# Designing a nanobody against a PqqD family protein

The target, a PqqD family protein from Actinomycetota: MQGLPTLAAMAAHPAQVPRLDITETDDGLVVFQPETRRVHHLNVTAALIFELCTGANSDEQIVALVQQAFGLDEAPTAEVATVMASLRAEQLIA

The starting nanobody, numbered sequentially along its chain: QVQLVESGGGLVQVGGSLRLSCVVSGSVRIAISMGWYRQAPGKRREMVADILLSGRMNYAGSVKGRFTISRDNAKKTSYLQMNNVKPEDTGVYYCRLELADDYWGQGTQVTVSS

Co-folded model of the target and the binder:
Amino acid sequence: MQGLPTLAAMAAHPAQVPRLDITETDDGLVVFQPETRRVHHLNVTAALIFELCTGANSDEQIVALVQQAFGLDEAPTAEVATVMASLRAEQLIA
Amino acid sequence: QVQLVESGGGLVQVGGSLRLSCVVSGSVRIAISMGWYRQAPGKRREMVADILLSGRMNYAGSVKGRFTISRDNAKKTSYLQMNNVKPEDTGVYYCRLELADDYWGQGTQVTVSS
């Protein structure tokens, strides 16, 4: 049974959901989702990850880009995974 | 659309100083890094300096101690202060903004004359 890793790979290019109102702040982003009328405050780290969710990057590529952006010695795999899970739970990315 | 507009290039005497600016406009709100690259005639484009989202700065060895990169996030602007310029600093200087994709400015000519 080889379908599960393949399905994960096909779904592993996260993208922002459509129709979000995004406002830049000094320390991140404010994202308004009109359909749910919810406001989300993203700190700098979450904002960067959210911006990288273009549909063109895998989770692994996003981890590497976040590592580069903050000059980290080790890949922030767990932190990125936590932020990604939160963004999915808030219906900001798919 | 993302647009990068460079300014500040021109003619400068050996040992002199010049300040380059790059203003970012358009839909990009947060970038991994902002940086400056240069290309001399007959050579490949090379990194000069960049500044990461964290504020960490990196310099090519040939410019370290002479050039300083900075950024002003409120103005979405990066600066390259070029001091004690040398003939080998002559070239076209390009602003780069990195996110998932690379964005480049049009380039600004710096010519160091004796």
């Amino acid at each position: 049974m080889q379908g599960l890793p393949t399905l994960a790979a096909m779904a592993a290019h996260p993208a922002q959901v459509p129709r979000l109102d995004i406002t830049e702040t000094d320390d991140g982003l404010v994202v308004f989702q009109p359909e749910t009328r919810r406001v989300h405050h993203l700190n700098v780290t979450a904002a960067l990850i959210f911006e990288l969710c273009t549909g063109a990057n895998s989770d692994e590529q996003i981890v590497a880009l976040v590592q580069q952006a903050f000059g980290l010695d080790e890949a922030p795999t767990a932190e990125v995974a936590t932020v990604m899970a939160s963004l999915r739970a808030e219906q900001l990315i798919a | 659309q993302v647009q990068l507009v460079e300014s500040g290039g021109g003619l400068v005497q050996v040992g002199g100083s010049l300040r380059l600016s790059c203003v970012v406009s358009g839909s990009v709100r947060i970038a991994i890094s902002m940086g400056w690259y240069r290309q001399a005639p007959g050579k490949r484009r090379e990194m000069v300096a960049d500044i990461l989202l964290s504020g960490r700065m990196n310099y090519a060895g040939s410019v370290k101690g002479r050039f300083t990169i900075s950024r002003d996030n409120a103005k979405k602007t990066s600066y390259l202060q070029m001091n004690n310029v040398k003939p080998e600093d002559t070239g076209v200087y390009y602003c780069r903004l990195e996110l998932a994709d690379d964005y480049w400015g049009q380039g600004t000519q710096v010519t160091v004359s004796s």

All structures and binding changes here are computed rather than measured, reflecting how a model judges each variant's interface.

## Variant 1

Q: Does mutating the binder's isoleucine 32 to threonine and alanine 100 to valine leave binding unchanged?

A: No, predicted binding goes down, so the starting design remains the incumbent, the best so far. Ile32 in CDR1 rests against the target's helical Leu65, Gln68 and Ala69, while Ala100 in CDR3 grazes target Leu52, Asn57 and Leu65. The variant has no reliable pose. Threonine's hydroxyl may suit that largely nonpolar patch poorly, but either mutation could be responsible.

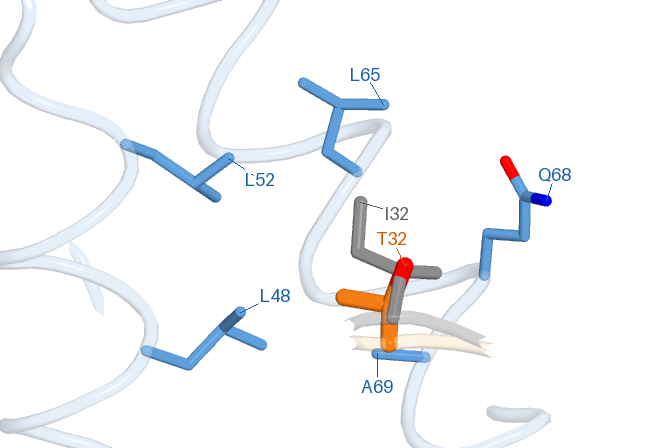
Isoleucine 32 to threonine, overlaid on the earlier pose near target Leu65, Gln68 and Ala69, with the old side chain gray, the new one orange and the target's residues blue. These views use one predicted model apiece and draw its polar contacts as dashes; some don't hold up in repeat predictions, and the text doesn't count them.

## Variant 2

Q: Could leucine 52 to aspartate, with serine 54 to arginine, weaken the interaction?

A: Yes, the model expects it to, and the incumbent stays. In CDR2, Leu52 brushes target Gln68, Ala69 and Gly71, while Ser54 lies against target Phe70 and forms a backbone-to-backbone hydrogen bond with Ala69. The variant cannot be placed with confidence. Charged groups are costly to strip of water, and these target residues offer no opposite charge in return.

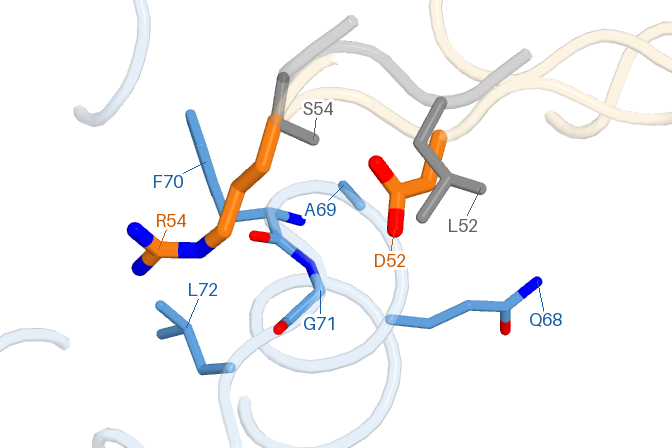
Serine 54 to arginine and leucine 52 to aspartate, overlaid on the earlier pose near target Gln68, Ala69 and Phe70.

## Variant 3

Q: What is the effect of arginine 29 to proline plus alanine 100 to leucine?

A: Negative, by prediction, so neither is kept. Arg29 in CDR1 lies across the target's strand residues Ile22, Glu24 and Leu29 and forms a salt bridge with its Glu51. Proline has neither that reach nor that charge, and leucine adds bulk where Ala100 only skims the target. No dependable pose remains to show which matters more.

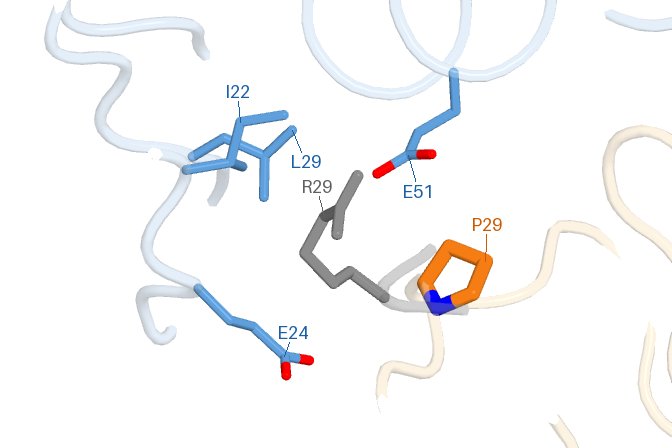
Arginine 29 to proline, overlaid on the earlier pose beside target Ile22, Glu24, Leu29 and Glu51.

## Variant 4

Q: What happens to binding with arginine 29 to glutamine and isoleucine 30 to glutamate?

A: It is predicted to fall, and the incumbent holds. Glutamine removes the positive charge that pairs with target Glu51. Next door, Ile30 sits on the target's helical Ala47 and Leu48, and glutamate brings a negative charge to this greasy spot. Both plausibly clash with the local chemistry, though the variant's pose is too uncertain to tell.

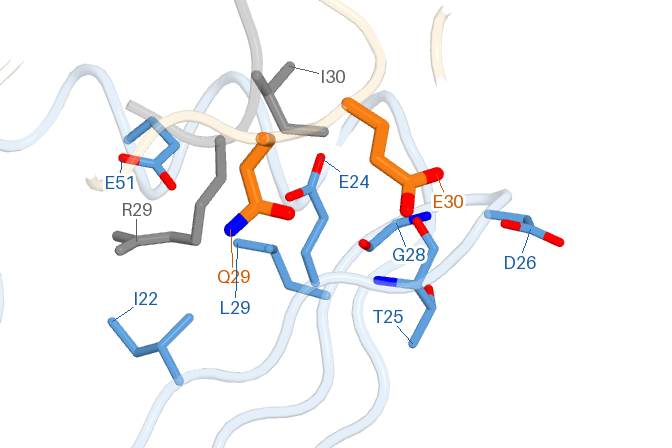
Arginine 29 to glutamine and isoleucine 30 to glutamate, overlaid on the earlier pose near target Glu24, Leu29 and Glu51.

## Variant 5

Q: Is binding diminished by valine 28 to isoleucine together with leucine 99 to serine?

A: No, predicted binding is enhanced, and this variant becomes the incumbent. Position 28 in CDR1 makes no consistent contact before or after. In CDR3, Leu99 leans on the target's Leu52, which the smaller Ser99 only grazes. The contacts do not explain the gain, though they suggest a large hydrophobic residue is unnecessary at 99.

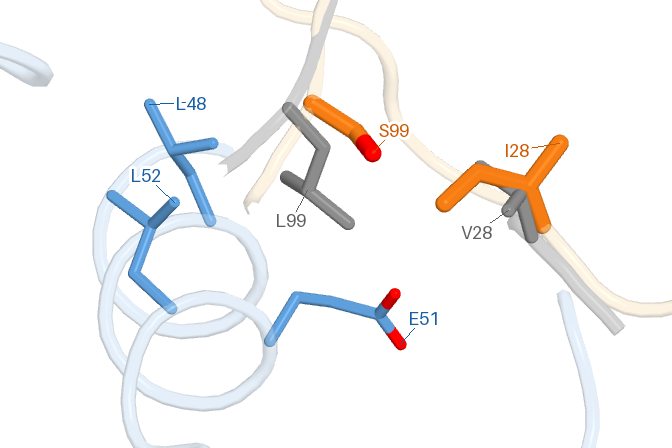
Leucine 99 to serine and valine 28 to isoleucine, shown with target Leu48, Glu51 and Leu52.

## Variant 6

Q: Do leucine 53 to asparagine and serine 54 to alanine leave binding unchanged?

A: No, modelled binding drops, and both are discarded. Leu53 in CDR2 nestles among target Val44, Leu48, Ala69 and Phe70, and like Ser54 it hydrogen bonds to Ala69 backbone to backbone. The variant finds no convincing pose. A polar amide in that hydrophobic cluster is the likelier culprit, but the loss of serine's hydroxyl is not tested separately.

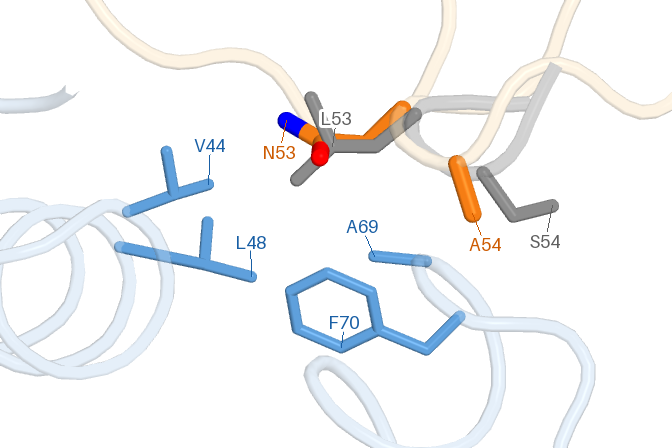
Leucine 53 to asparagine and serine 54 to alanine, with target Val44, Leu48, Ala69 and Phe70.

## Variant 7

Q: Could arginine 29 to lysine, paired with glutamate 98 to arginine, weaken the interaction?

A: Yes, it is predicted to, leaving the incumbent in place. Lysine keeps the charge but lacks the broad, flat tip that may help Arg29 cover target Ile22, Glu24 and Leu29. Glu98 in CDR3 hydrogen bonds to target Gln68, and arginine is both longer and opposite in charge. Without a trustworthy pose, the two effects cannot be separated.

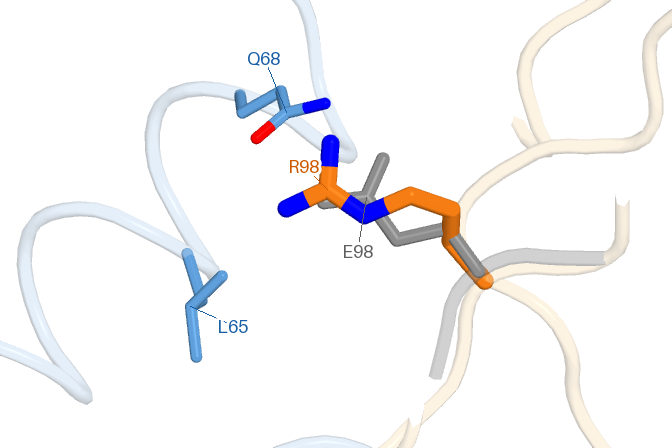
Glutamate 98 to arginine, overlaid on the earlier pose near target Leu65 and Gln68.

## Variant 8

Q: How does alanine 100 to valine alone affect binding?

A: Negatively, and the predicted loss is large, so alanine stays. Ala100 makes only glancing contact with target Leu52, Thr54 and Asn57, yet valine leaves no reliable pose. Its branched side chain may crowd the target or reshape CDR3. This mutation could also account for the loss in variant 1, so Thr32 need not have been at fault.

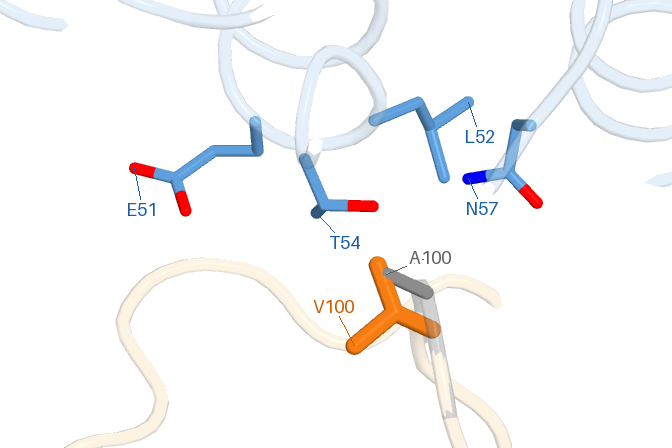
Alanine 100 to valine, near target Glu51, Leu52, Thr54 and Asn57.

## Variant 9

Q: What happens to binding in the variant with arginine 29 to serine and leucine 52 to isoleucine?

A: The model has it falling sharply, and the incumbent is retained. Serine is far too short to span target Ile22, Glu24 and Leu29 as Arg29 does. Isoleucine only moves a branch point in a residue that lightly touches target Gln68, Ala69 and Gly71. The pose becomes uncertain, and losing arginine seems the more probable cause.

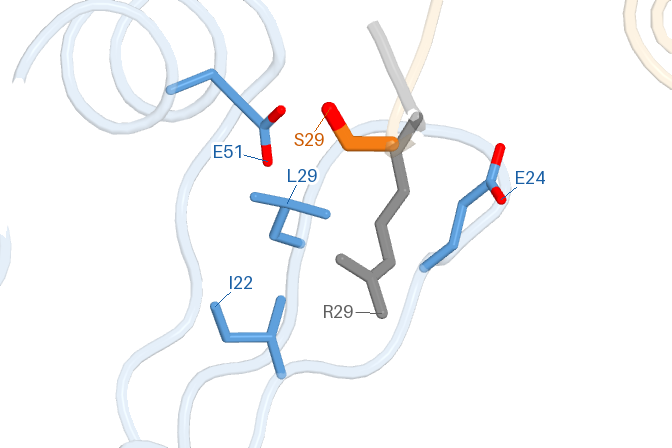
Arginine 29 to serine, overlaid on the earlier pose beside target Ile22, Glu24, Leu29 and Glu51.

## Variant 10

Q: Is binding diminished by isoleucine 30 to leucine combined with serine 54 to histidine?

A: Yes, predicted binding is greatly diminished, and neither mutation survives. Leucine is as hydrophobic as Ile30 but presents a different shape to target Ala47 and Leu48. Histidine puts a bulky ring where Ser54 approaches target Ala69 and Phe70. Either could spoil a close fit, and no firm pose emerges to decide between them.

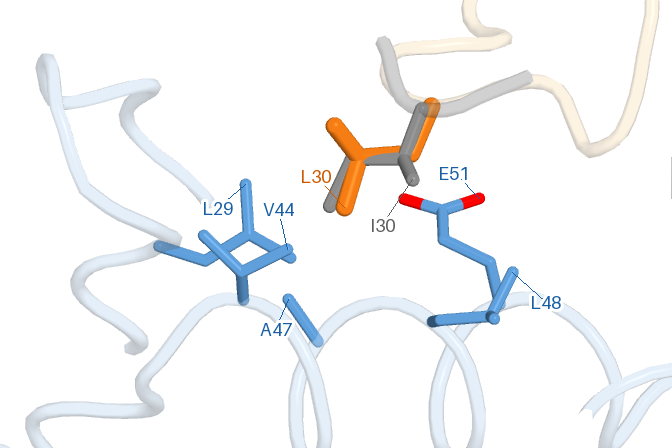
Isoleucine 30 to leucine, with target Val44, Ala47 and Leu48.

## Variant 11

Q: Does changing both leucine 52 and leucine 53 to tyrosine leave binding unchanged?

A: No, computed binding declines, so the incumbent stands. The binder's Leu52 sits at the edge of the interface near target Ala69, while Leu53 fits among target Val44, Leu48, Ala69 and Phe70. The variant has no well-defined pose. Neighboring aromatic rings may be too large here, perhaps pushing the CDR2 backbone away from its hydrogen bonds with Ala69.

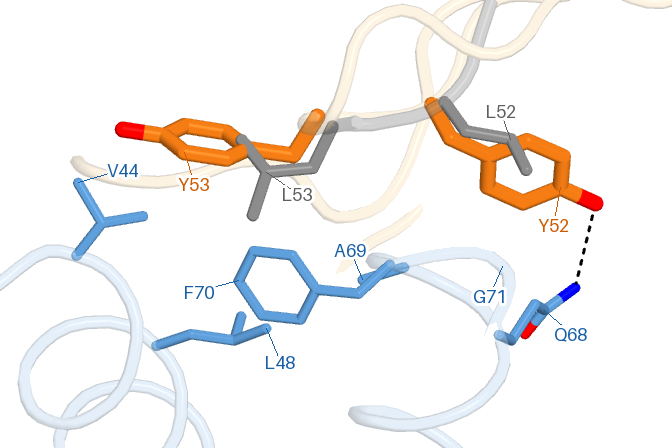
Leucines 52 and 53 to tyrosine, near target Val44, Leu48, Ala69 and Phe70.

## Variant 12

Q: Could isoleucine 32 to valine weaken the interaction?

A: Unlikely; it is predicted to strengthen it, giving a new incumbent. Val32 meets the same target residues as Ile32, namely Leu65, Gln68 and Ala69. The gain belongs to this one mutation, although the unchanged contacts do not reveal why. Trimming one carbon while staying branched and nonpolar may let CDR1 settle more comfortably against the helix.

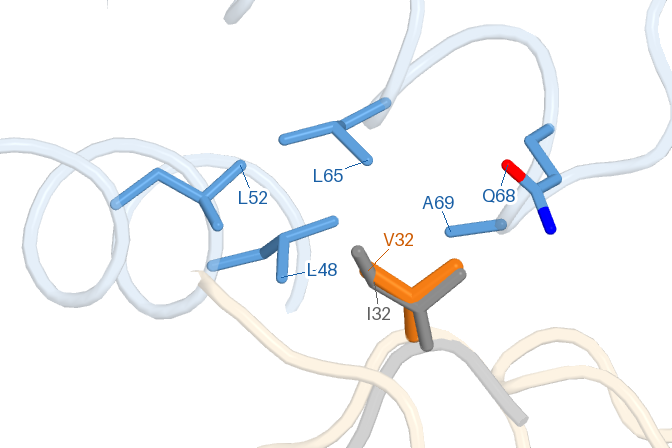
Isoleucine 32 to valine, with target Leu65, Gln68 and Ala69.

## Variant 13

Q: What is the effect of serine 54 to valine with glutamate 98 to glutamine?

A: Positive, according to the prediction, and both are carried forward. Val54 keeps the backbone hydrogen bond to target Ala69 and the contact with Phe70, whose ring may prefer a compact nonpolar neighbor. Gln98 still hydrogen bonds to target Gln68, so that bond needs no charge. Elsewhere, the binder's Arg29 gains a hydrogen bond involving the backbone with target Glu51. Neither mutation can claim the credit alone.

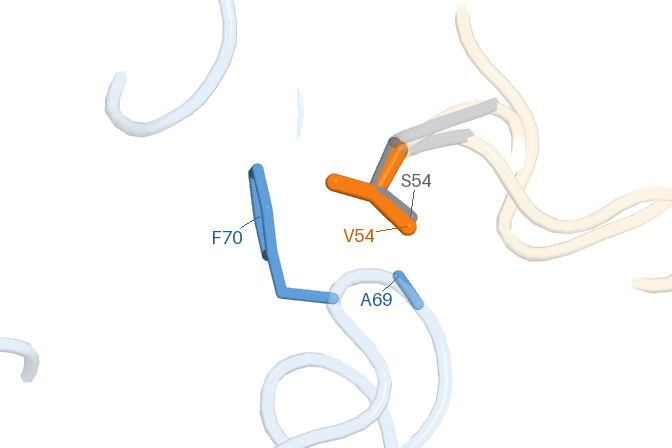
Serine 54 to valine, beside target Ala69 and Phe70.

## Variant 14

Q: What happens to binding with arginine 29 to lysine and serine 99 to aspartate?

A: It is expected to drop steeply, and the incumbent is kept. Arg29 now engages target Glu51 through packing, a hydrogen bond and a salt bridge, while also covering Ile22, Glu24 and Leu29. Lysine may not reproduce that arrangement. Aspartate adds a charge where Ser99 skims the target's nonpolar Leu52 and Leu65. The pose is unreliable, and either change could be why.

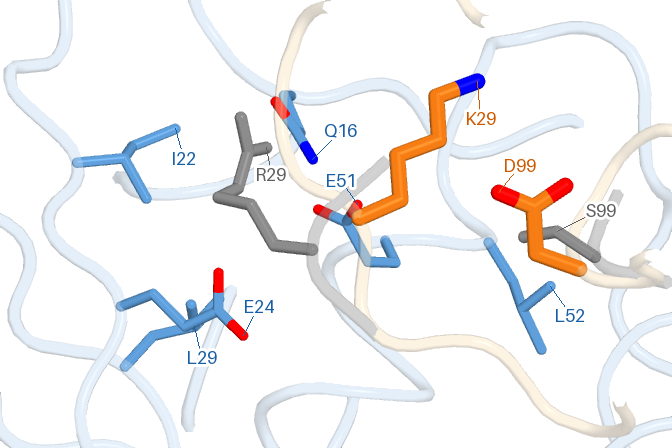
Arginine 29 to lysine and serine 99 to aspartate, overlaid on the earlier pose near target Glu24, Glu51 and Leu52.

## Variant 15

Q: Is binding diminished by arginine 29 to tyrosine along with valine 54 to serine?

A: Yes, severely in the model, so the incumbent carries on. Tyrosine offers a flat surface but cannot form Arg29's salt bridge with target Glu51, and no credible pose results. Serine replaces valine's nonpolar contact with target Phe70, but earlier incumbents bound in the model with Ser54, which points suspicion toward position 29.

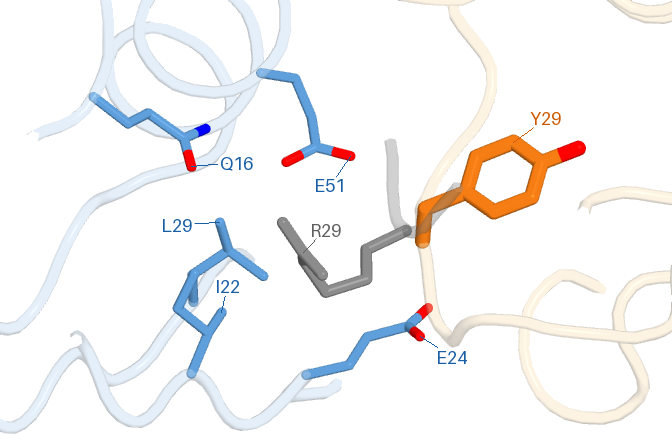
Arginine 29 to tyrosine, overlaid on the earlier pose beside target Ile22, Glu24, Leu29 and Glu51.

## Variant 16

Q: Do leucine 52 to isoleucine and aspartate 102 to valine leave binding unchanged?

A: No, predicted binding goes up, and this variant takes over as incumbent. Where the binder's Leu52 only brushed target Gln68, Ala69 and Gly71, Ile52 presses against Ala69. Position 102 in CDR3 has no lasting contact either way, while the binder's Gln98 trades its hydrogen bond to target Gln68 for packing against Leu65. Closer nonpolar contact may explain the gain, though neither mutation is isolated. Ile52 is tolerated here, which further implicates Ser29 in variant 9.

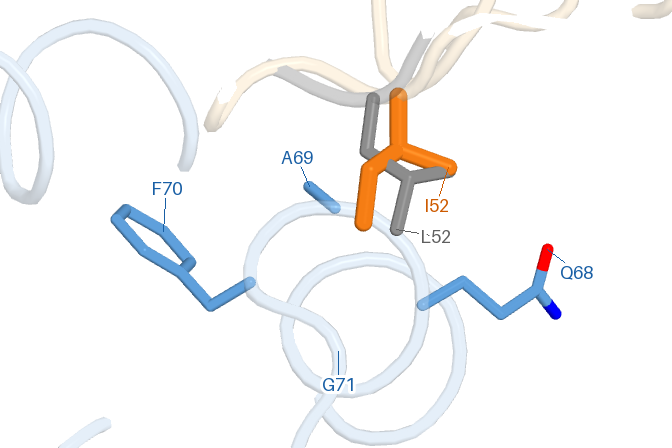
Leucine 52 to isoleucine, with target Gln68, Ala69, Phe70 and Gly71.

## What the predictions favor

The best design overall is variant 16: QVQLVESGGGLVQVGGSLRLSCVVSGSIRIAVSMGWYRQAPGKRREMVADIILVGRMNYAGSVKGRFTISRDNAKKTSYLQMNNVKPEDTGVYYCRLQSADVYWGQGTQVTVSS

It carries Ile28, Val32, Ile52, Val54, Gln98, Ser99 and Val102. Its modelled interface is confident, and its predicted binding is far better than the starting design's.

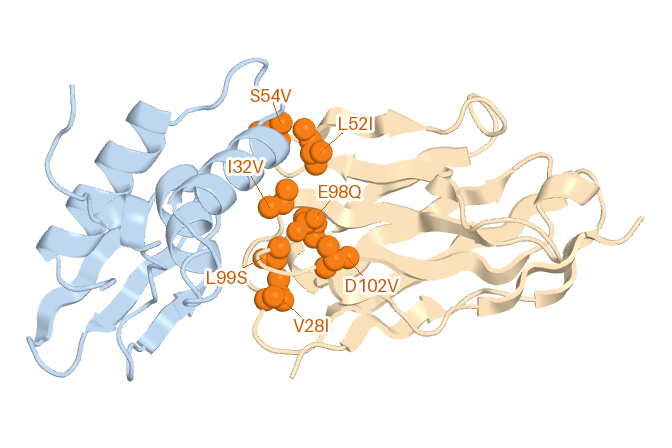
The final complex, with the target pale blue, the binder pale orange and side chains that differ from the start as orange spheres.

The predictions favor compact aliphatic side chains against the target's helices. The binder's Leu53 fills the cluster of Val44, Leu48, Ala69 and Phe70, Ile30 covers Ala47 and Leu48, and Val32 meets Leu65, Gln68 and Ala69. Ile52 and Val54 flank Leu53, and the backbones of binder residues 53 and 54 hydrogen bond to target Ala69.

Positive charge suits the target's acidic side, where the binder's Arg29 pairs with Glu51 and its framework Lys76, never mutated here, pairs with Glu24. Every variant replacing Arg29 fares worse, even with lysine, although each also carries another mutation. In CDR3, the favored design has a neutral Gln98 against target Leu65, a small Ser99, and Ala100 against target Leu52.

The clearest thing to avoid is valine at binder position 100, which causes a large predicted loss by itself. More tentatively, since the evidence comes from paired mutations, the predictions discourage replacing Arg29, Ile30 or Leu53, and placing charges or bulky rings at binder positions 52 to 54.